Designing a minibinder against archaeal Ribonuclease P protein component 2

Target sequence: MKKPRNMSKPKDKHKVNPLKPSMREKKRYVAYEIMSDKPVRGGDKALIRRINELLGVFSTSKAGVMSVKYNNARQRGVLRVDRKFVDHIRSCFVMIKHLNNEEVLIRTLRVSGMINKLKDIIA

Starting binder: DEEEEERELDEAFRELEELLSEILEREKALDEYAREVAEEFKIVQRLYRLVKESGDEEAIEIMRSIIKRMIKFYRRFLRRLMEQ

Computed backbone of the complex, before any changes:
């Protein structure tokens, strides 16, 4: 128990006071995997290009999509994006059928406000 | 033919729904991402409804193509989950 009086606060668990860092962040980190039959080298760069094409000029500047980590051998990476655009990124993943002329499925592995929670997934 | 394309889309969507439901049921320690599969399906459902409501033949064909690609990859993924 953390707070002495528990005055209507939900139980549990990890408390940052007043908010957990992940809840205050305006950015989100999206861990993902590119599934493909053949390797897609530089997949994170190709992915961002396709995302920005799908988002269009106005949303691109607001979303601020950036590749912050990429494991080329596993084809897993982390994008940083404005928290308001996480669902747009998920929609882009659904819409993207090819990267560098290779058929792909891009799946979300985890979304977090803190990149440290994603390091083991990518490694 | 728009009616045939819509029927094919509906069939593909139903097949994907069953496939993703199976993946969620067979969640394994190796793949801990069932929440994200559920979120992805919510997006697919939303797009599917929008496309059907539009009646746009080209949008219907595009959506069917997207779903067919998803089925291809997720069917192989499920097979790997079952075999390890």
């Amino acid at each position: 128990m953390k707070k002495p009086r528990n005055m209507s606060k939900p139980k549990d668990k990890h408390k940052v006071n007043p908010l957990k860092p992940s809840m205050r962040e305006k950015k989100r980190y999206v861990a993902y995997e590119i599934m493909s039959d053949k390797p897609v080298r530089g997949g994170d760069k190709a992915l961002i290009r396709r995302i920005n094409e799908l988002l269009g000029v106005f949303s691109t500047s607001k979303a601020g999509v950036m590749s912050v980590k990429y494991n080329n051998a596993r084809q897993r990476g982390v994008l940083r994006v404005d928290r308001k655009f996480v669902d747009h990124i998920r929609s882009c993943f659904v819409m993207i059928k090819h990267l560098n002329n290779e058929e792909v499925l891009i799946r979300t592995l985890r979304v977090s406000g803190m990149i440290n929670k994603l390091k083991d997934i990518i490694a | 033919d728009e009616e045939e394309e819509e029927r094919e889309l509906d069939e593909a969507f139903r097949e994907l729904e069953e496939l993703l439901s199976e993946i969620l049921e067979r969640e394994k320690a190796l793949d801990e991402y069932a929440r994200e599969v559920a979120e992805e399906f919510k997006i697919v459902q939303r797009l599917y409804r929008l496309v059907k409501e539009s009646g746009d033949e080209e949008a219907i064909e595009i959506m069917r193509s997207i779903i067919k690609r998803m089925i291809k990859f997720y069917r192989r993924f499920l097979r790997r989950l079952m075999e390890q």

All structures and binding effects here are computed predictions, and none has been measured.

Round 1. The starting binder, the first incumbent, receives D31->I and E36->V. D31 sits in a loop with no lasting target contact. E36, on helix 2, forms a salt bridge with target R90 and lies against the strand residues T108, L109 and R110. With both applied, predicted binding is greatly reduced, and the incumbent stays. The variant cannot be placed reliably on the target. Valine cannot pair with arginine, a plausible cause, though the loop change may contribute.

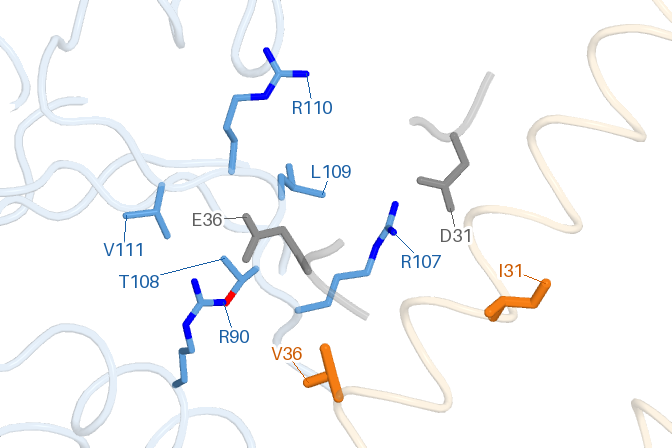
E36->V and D31->I laid onto the incumbent's pose near target R90 and R107 to V111, with old side chains gray, new ones orange and target residues blue. Dashes in these pictures mark polar contacts in a single prediction; the text goes by what most predictions agree on, which may be fewer bonds.

Round 2. E32->Q removes a helix 2 charge that only grazes target R110, and E36->S shortens the partner of target R90. Relative to the incumbent, modelled binding deteriorates sharply. Again no dependable pose emerges. Serine is polar but short and neutral, and together these replacements probably leave two target arginines without a nearby acid.

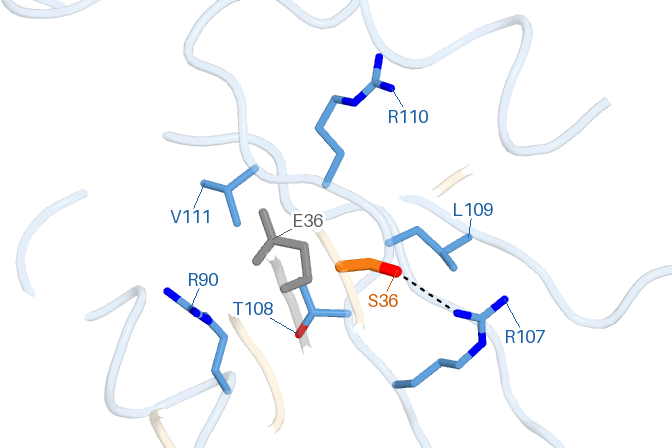
E36->S beside target R90 and R107 to V111.

Round 3. The replacements are E36->A, E40->K and R76->G. E36 pairs with target R90, E40 brushes target V94, L105 and I106, and R76 on helix 3 pairs with target D37. The variant's predicted binding is judged far worse than the incumbent's, and its placement is uncertain. Neither salt bridge can form, and glycine may also loosen the helix.

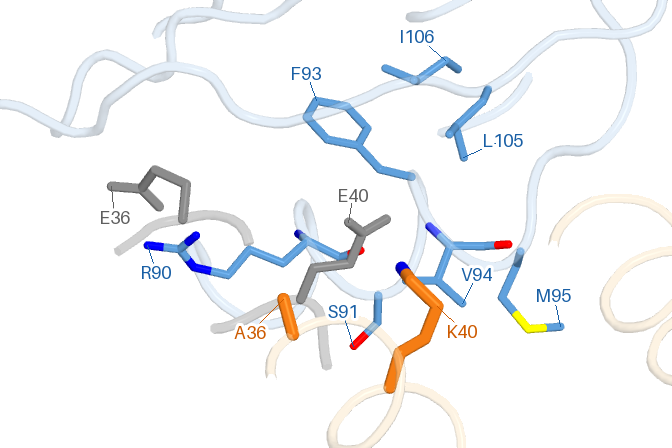
E36->A and E40->K laid onto the incumbent's pose near target R90, V94, L105 and I106.

Round 4. E36->W puts a bulky ring opposite target R90. F73->Y adds a hydroxyl to a helix 3 ring resting on target M35, S36, E103, V104 and L105, and R80->V changes a residue at the fringe of target M35. The result is a large predicted affinity loss, with no trustworthy pose. Tryptophan lacks the charge of E36 and may crowd the site, but its effect cannot be separated from the others.

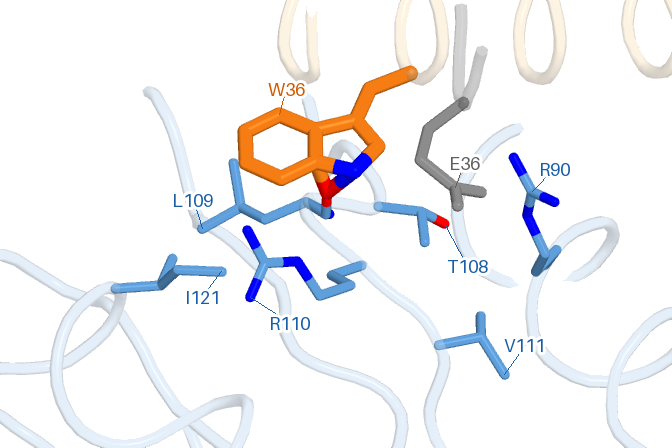
E36->W beside target R90, T108 to V111 and I121.

Round 5. I66->P and F73->M both alter helix 3. I66 lies against target V94, M95 and K97, while F73 covers the patch around target M35 and L105. The binder is predicted to underperform the incumbent by a wide margin, and finds no convincing position. Proline lacks the backbone NH that a helix needs, and methionine gives up a flat aromatic face; either could be responsible.

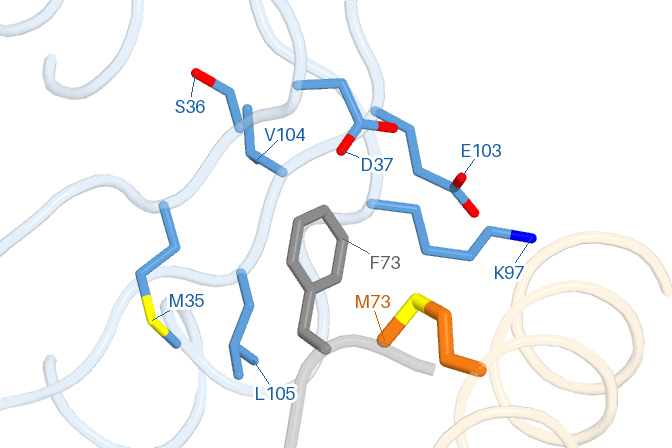
F73->M laid onto the incumbent's pose near target M35, S36 and E103 to L105.

Round 6. E36->D shortens the acid paired with target R90, and E40->S trims a marginal contact. R69->I changes a helix 3 residue that hydrogen bonds to the backbone of target V94 and leans on K97 and E103. When these go into the binder, predicted affinity falls steeply. D36 meets target R107 and T108, bonding to the T108 backbone, but loses R90. I69 keeps target K97 and E103 without the hydrogen bond. Binder I43 gains target V94, while V44 and I66 lose it, and binder S65 no longer bonds to target K97. The missing salt bridge is a likely contributor.

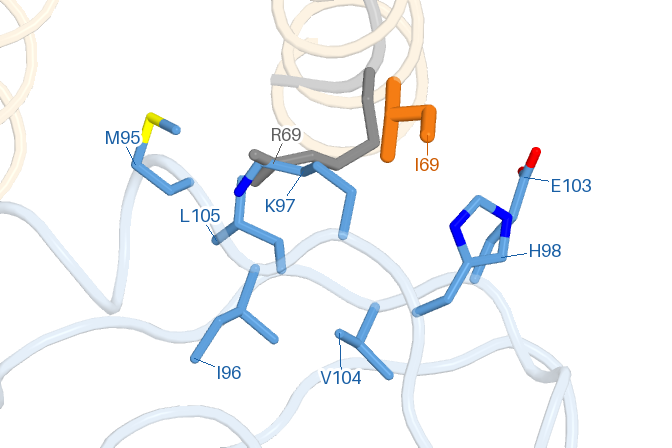
R69->I beside target M95 to H98 and E103 to L105.

Round 7. E36->D comes with R76->Q and R80->K, altering the partners of target R90 and D37 and a faint contact with target M35. With these applied, binding is presumably reduced. This time D36 keeps the R90 salt bridge and touches T108, but misses L109 and R110. Q76 only hydrogen bonds to D37, K80 stays clear of the target, and binder E40 gains bonds to target T108. Retaining the R90 pair may explain the smaller loss than in round 6, though the accompanying replacements differ.

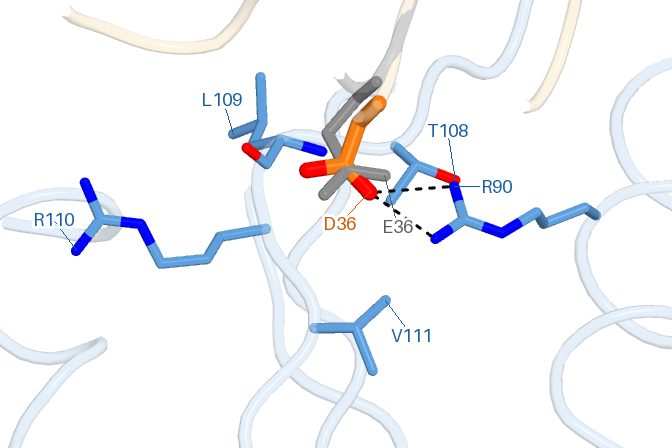
E36->D beside target R90 and T108 to V111.

Round 8. The replacements are Q45->K, L47->F and R69->I. On helix 2, Q45 makes no persistent contact and L47 just reaches target V94 and M95. R69 bonds to the V94 backbone and rests on target K97 and E103. Relative to the incumbent, predicted binding improves, and all three are carried forward. F47 now covers S91, V94 and M95 on the target's helix, I69 keeps K97 and E103, and K45 remains off the interface. Binder I43 gains target V94 and M70 gains K97, while the S65 bond to K97 and the I66 contact with V94 disappear. The larger ring plausibly buries more nonpolar surface, and isoleucine removes a positive charge beside K97, but neither is tested alone.

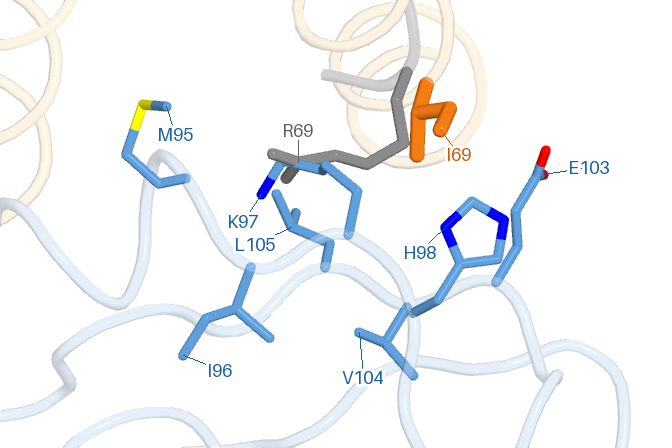
R69->I beside target K97, H98, E103 and their neighbours.

Round 9. Y33->K changes a helix 2 ring lying on target L109. I69->V trims the contact with target K97 and E103, and F73->H makes the ring over target M35 and L105 smaller and more polar. Predicted binding is judged much worse, and the variant has no reliable pose. Poorer cover of nonpolar target surface is a reasonable guess, as is repulsion between K33 and the arginines flanking L109.

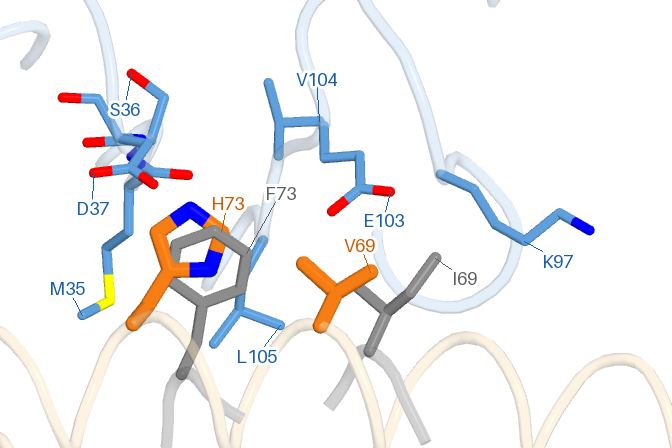
F73->H and I69->V beside target M35 to D37, K97 and E103 to L105.

Round 10. Y33->F, F47->H and F73->Y exchange the rings that touch, respectively, target L109, the S91, V94 and M95 patch, and the patch around M35 and L105. The outcome is a predicted affinity loss, so the incumbent stands. F33 touches L109 and I121, and Y73 keeps its neighbours while adding a hydrogen bond to the backbone of target E103. H47 retains only M95. That shrunken contact is the most visible cost and may outweigh the added bond.

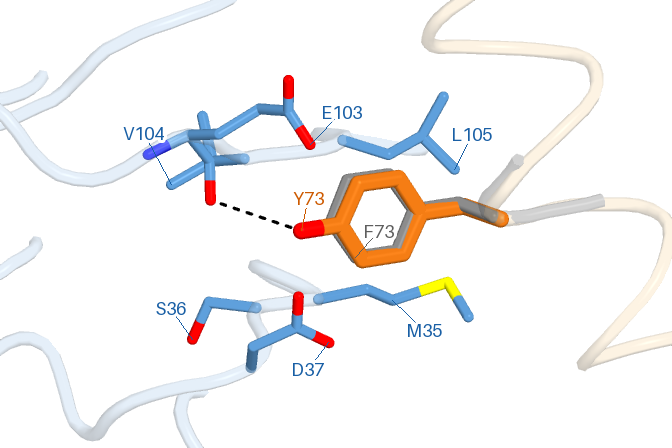
F73->Y beside target M35 to D37 and E103 to L105.

Round 11. Y33->H changes the ring on target L109, and F47->Y adds a hydroxyl to the ring on target S91, V94 and M95. The binder is predicted to outperform the incumbent, and both replacements are kept. H33 still lies against L109 and now hydrogen bonds to its backbone, while Y47 holds S91 and M95 but not V94. Histidine may suit this strand by offering both a ring and a polar nitrogen, though the gain belongs to the pair.

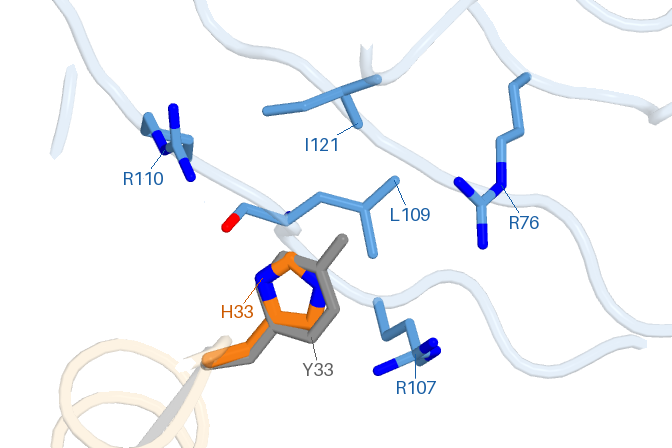
Y33->H beside target R107, L109, R110 and I121.

Round 12. E27->Q neutralizes a helix 1 residue that skims target R107. I69->Y enlarges the contact with target K97 and E103, and K72->F replaces a lysine paired with both target D37 and E103. With these in the binder, predicted affinity falls a long way, and the pose becomes uncertain. Phenylalanine cannot balance those acids, and two new rings may crowd the target's loops.

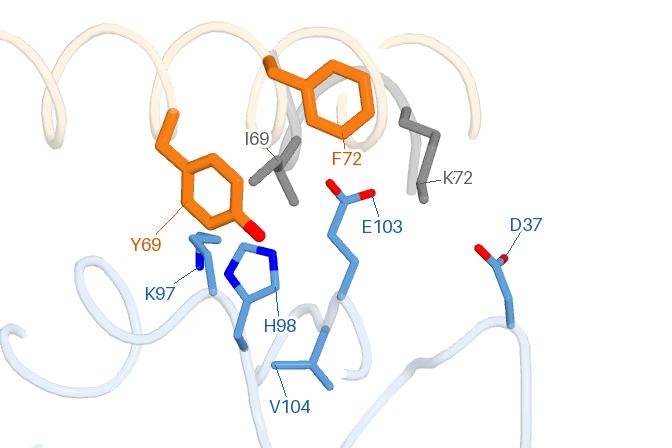
I69->Y and K72->F laid onto the incumbent's pose near target D37, K97 and E103.

Round 13. E39->R reverses the charge of a helix 2 residue lying against target R90, and Y74->F strips the hydroxyl from a helix 3 ring on target L105. With both applied, binding is presumably much reduced. R39 brings its positive charge close to R90, while F74 keeps L105. Binder E40 picks up a salt bridge with R90 and bonds to target T108, without rescuing the variant. Repulsion is a likely factor, although the lost hydroxyl may also matter.

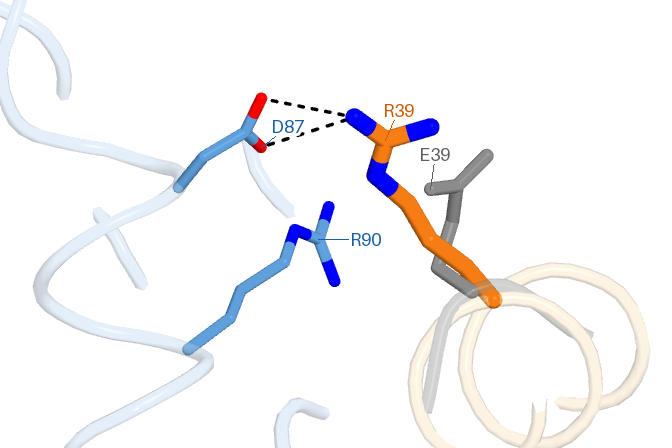
E39->R beside target D87 and R90.

Round 14. I43->W enlarges a helix 2 residue resting on target R90, S91 and V94, and M70->Y enlarges a helix 3 residue touching target K97. Against the incumbent, computed binding deteriorates greatly. W43 reaches D87 but leaves V94, while Y70 spans V94, K97 and L105. Binder E36 loses target R110 and F77 loses M35, although E40 gains R90 and T108 and H33 gains I121. The bulky rings may be shifting the helices out of their best fit.

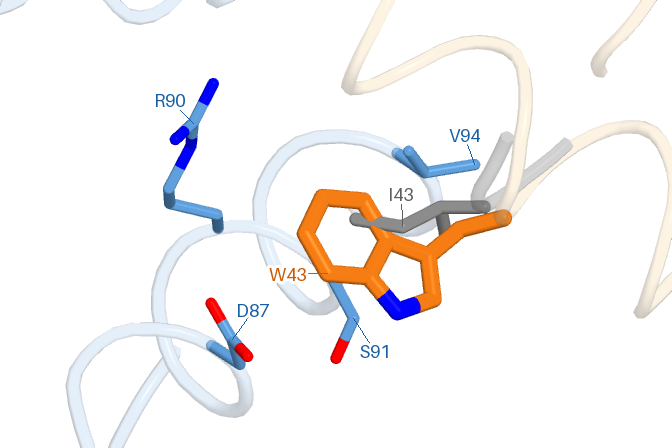
I43->W beside target D87, R90, S91 and V94.

Round 15. E40->K, Y47->R and K72->E alter, in turn, a light contact near target V94, the ring on target S91 and M95, and the partner of target D37 and E103. Predicted binding is judged far worse, with no credible pose. E72 would face two acids, K40 would sit near target R90, and R47 would put a charge on a largely nonpolar patch. Any of these could account for the loss.

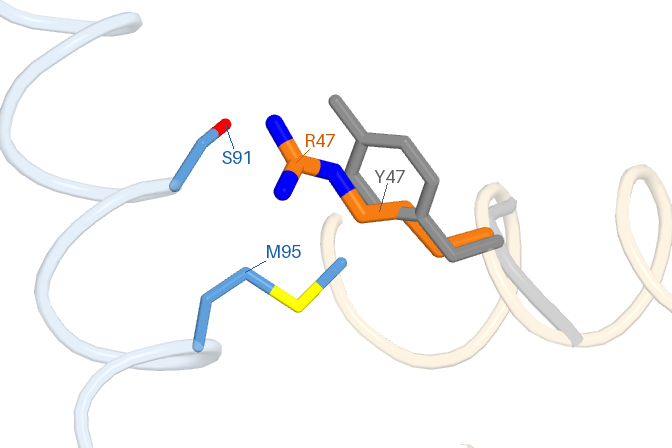
Y47->R laid onto the incumbent's pose near target S91 and M95.

Round 16. E39->D shortens the acid against target R90, Y74->F changes the ring on target L105, and F77->M replaces a helix 3 ring touching target M35 and R107. The result is a predicted affinity loss. D39 hardly reaches R90, though binder E40 now pairs with it and H33 gains target I121. F74 and M77 keep the same partners. The weaker contact at 39 may matter, but the contacts give no clear explanation.

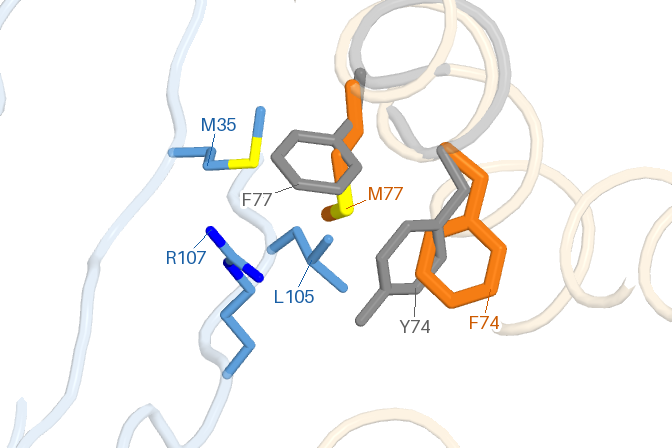
F77->M and Y74->F beside target M35, L105 and R107.

Round 17. H33->Y restores the starting residue where histidine touches target L109 and bonds to its backbone, and Y74->F again alters the ring on target L105. The binder is predicted to underperform the incumbent heavily. Y33 touches L109 and I121 without the hydrogen bond, and F74 keeps L105. The loss is larger than in round 16, which also carries F74, suggesting that H33 matters. Still, every variant with Y74->F loses, so the hydroxyl may have a role that the contacts do not show.

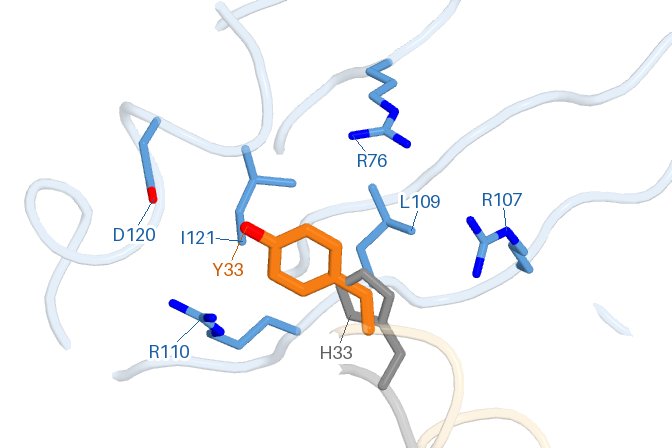
H33->Y beside target R107, L109, R110 and I121.

The best design is the round 11 incumbent, which differs from the start by Y33->H, Q45->K, L47->Y and R69->I. It is predicted to bind far better than the starting binder, and its modelled interface is confident.

Final binder: DEEEEERELDEAFRELEELLSEILEREKALDEHAREVAEEFKIVKRYYRLVKESGDEEAIEIMRSIIKIMIKFYRRFLRRLMEQ

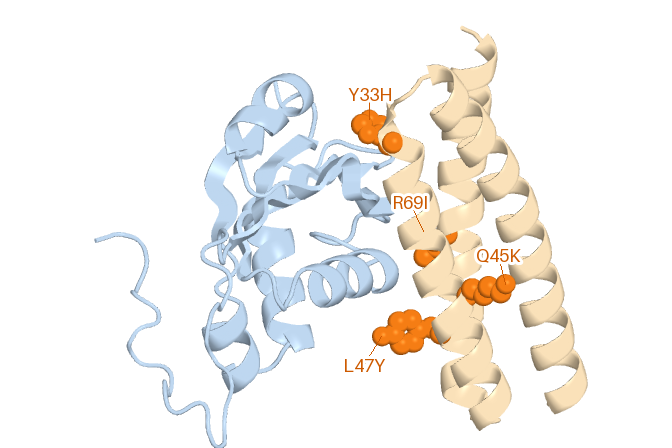
The whole final complex, with the target pale blue, the binder pale orange and side chains that differ from the start as orange spheres.

The predictions favor a binder whose helices 2 and 3 combine nonpolar cover with matched charges, though every inference comes from replacements made in groups. On helix 2, they favor glutamate at 36 to pair with target R90, glutamate at 39 alongside it, and histidine at 33 to meet the L109 backbone. The target's helix at S91, V94 and M95 appears to suit compact I43 and V44 with a six-membered aromatic ring at 47.

On helix 3, the predictions favor I66, I69 and M70 around target K97, and positive K72 and R76 opposite target D37, with K72 also reaching E103. The rings of F73, Y74 and F77 cover the strands carrying target M35, L105 and R107. The changes to avoid, on these predictions, are removing or shortening the acid at 36, adding positive charge near target R90, giving up the bases at 72 and 76, putting histidine or arginine at 47, enlarging 43 and 70 together, dropping the hydroxyl at 74, and placing proline or glycine in helix 3.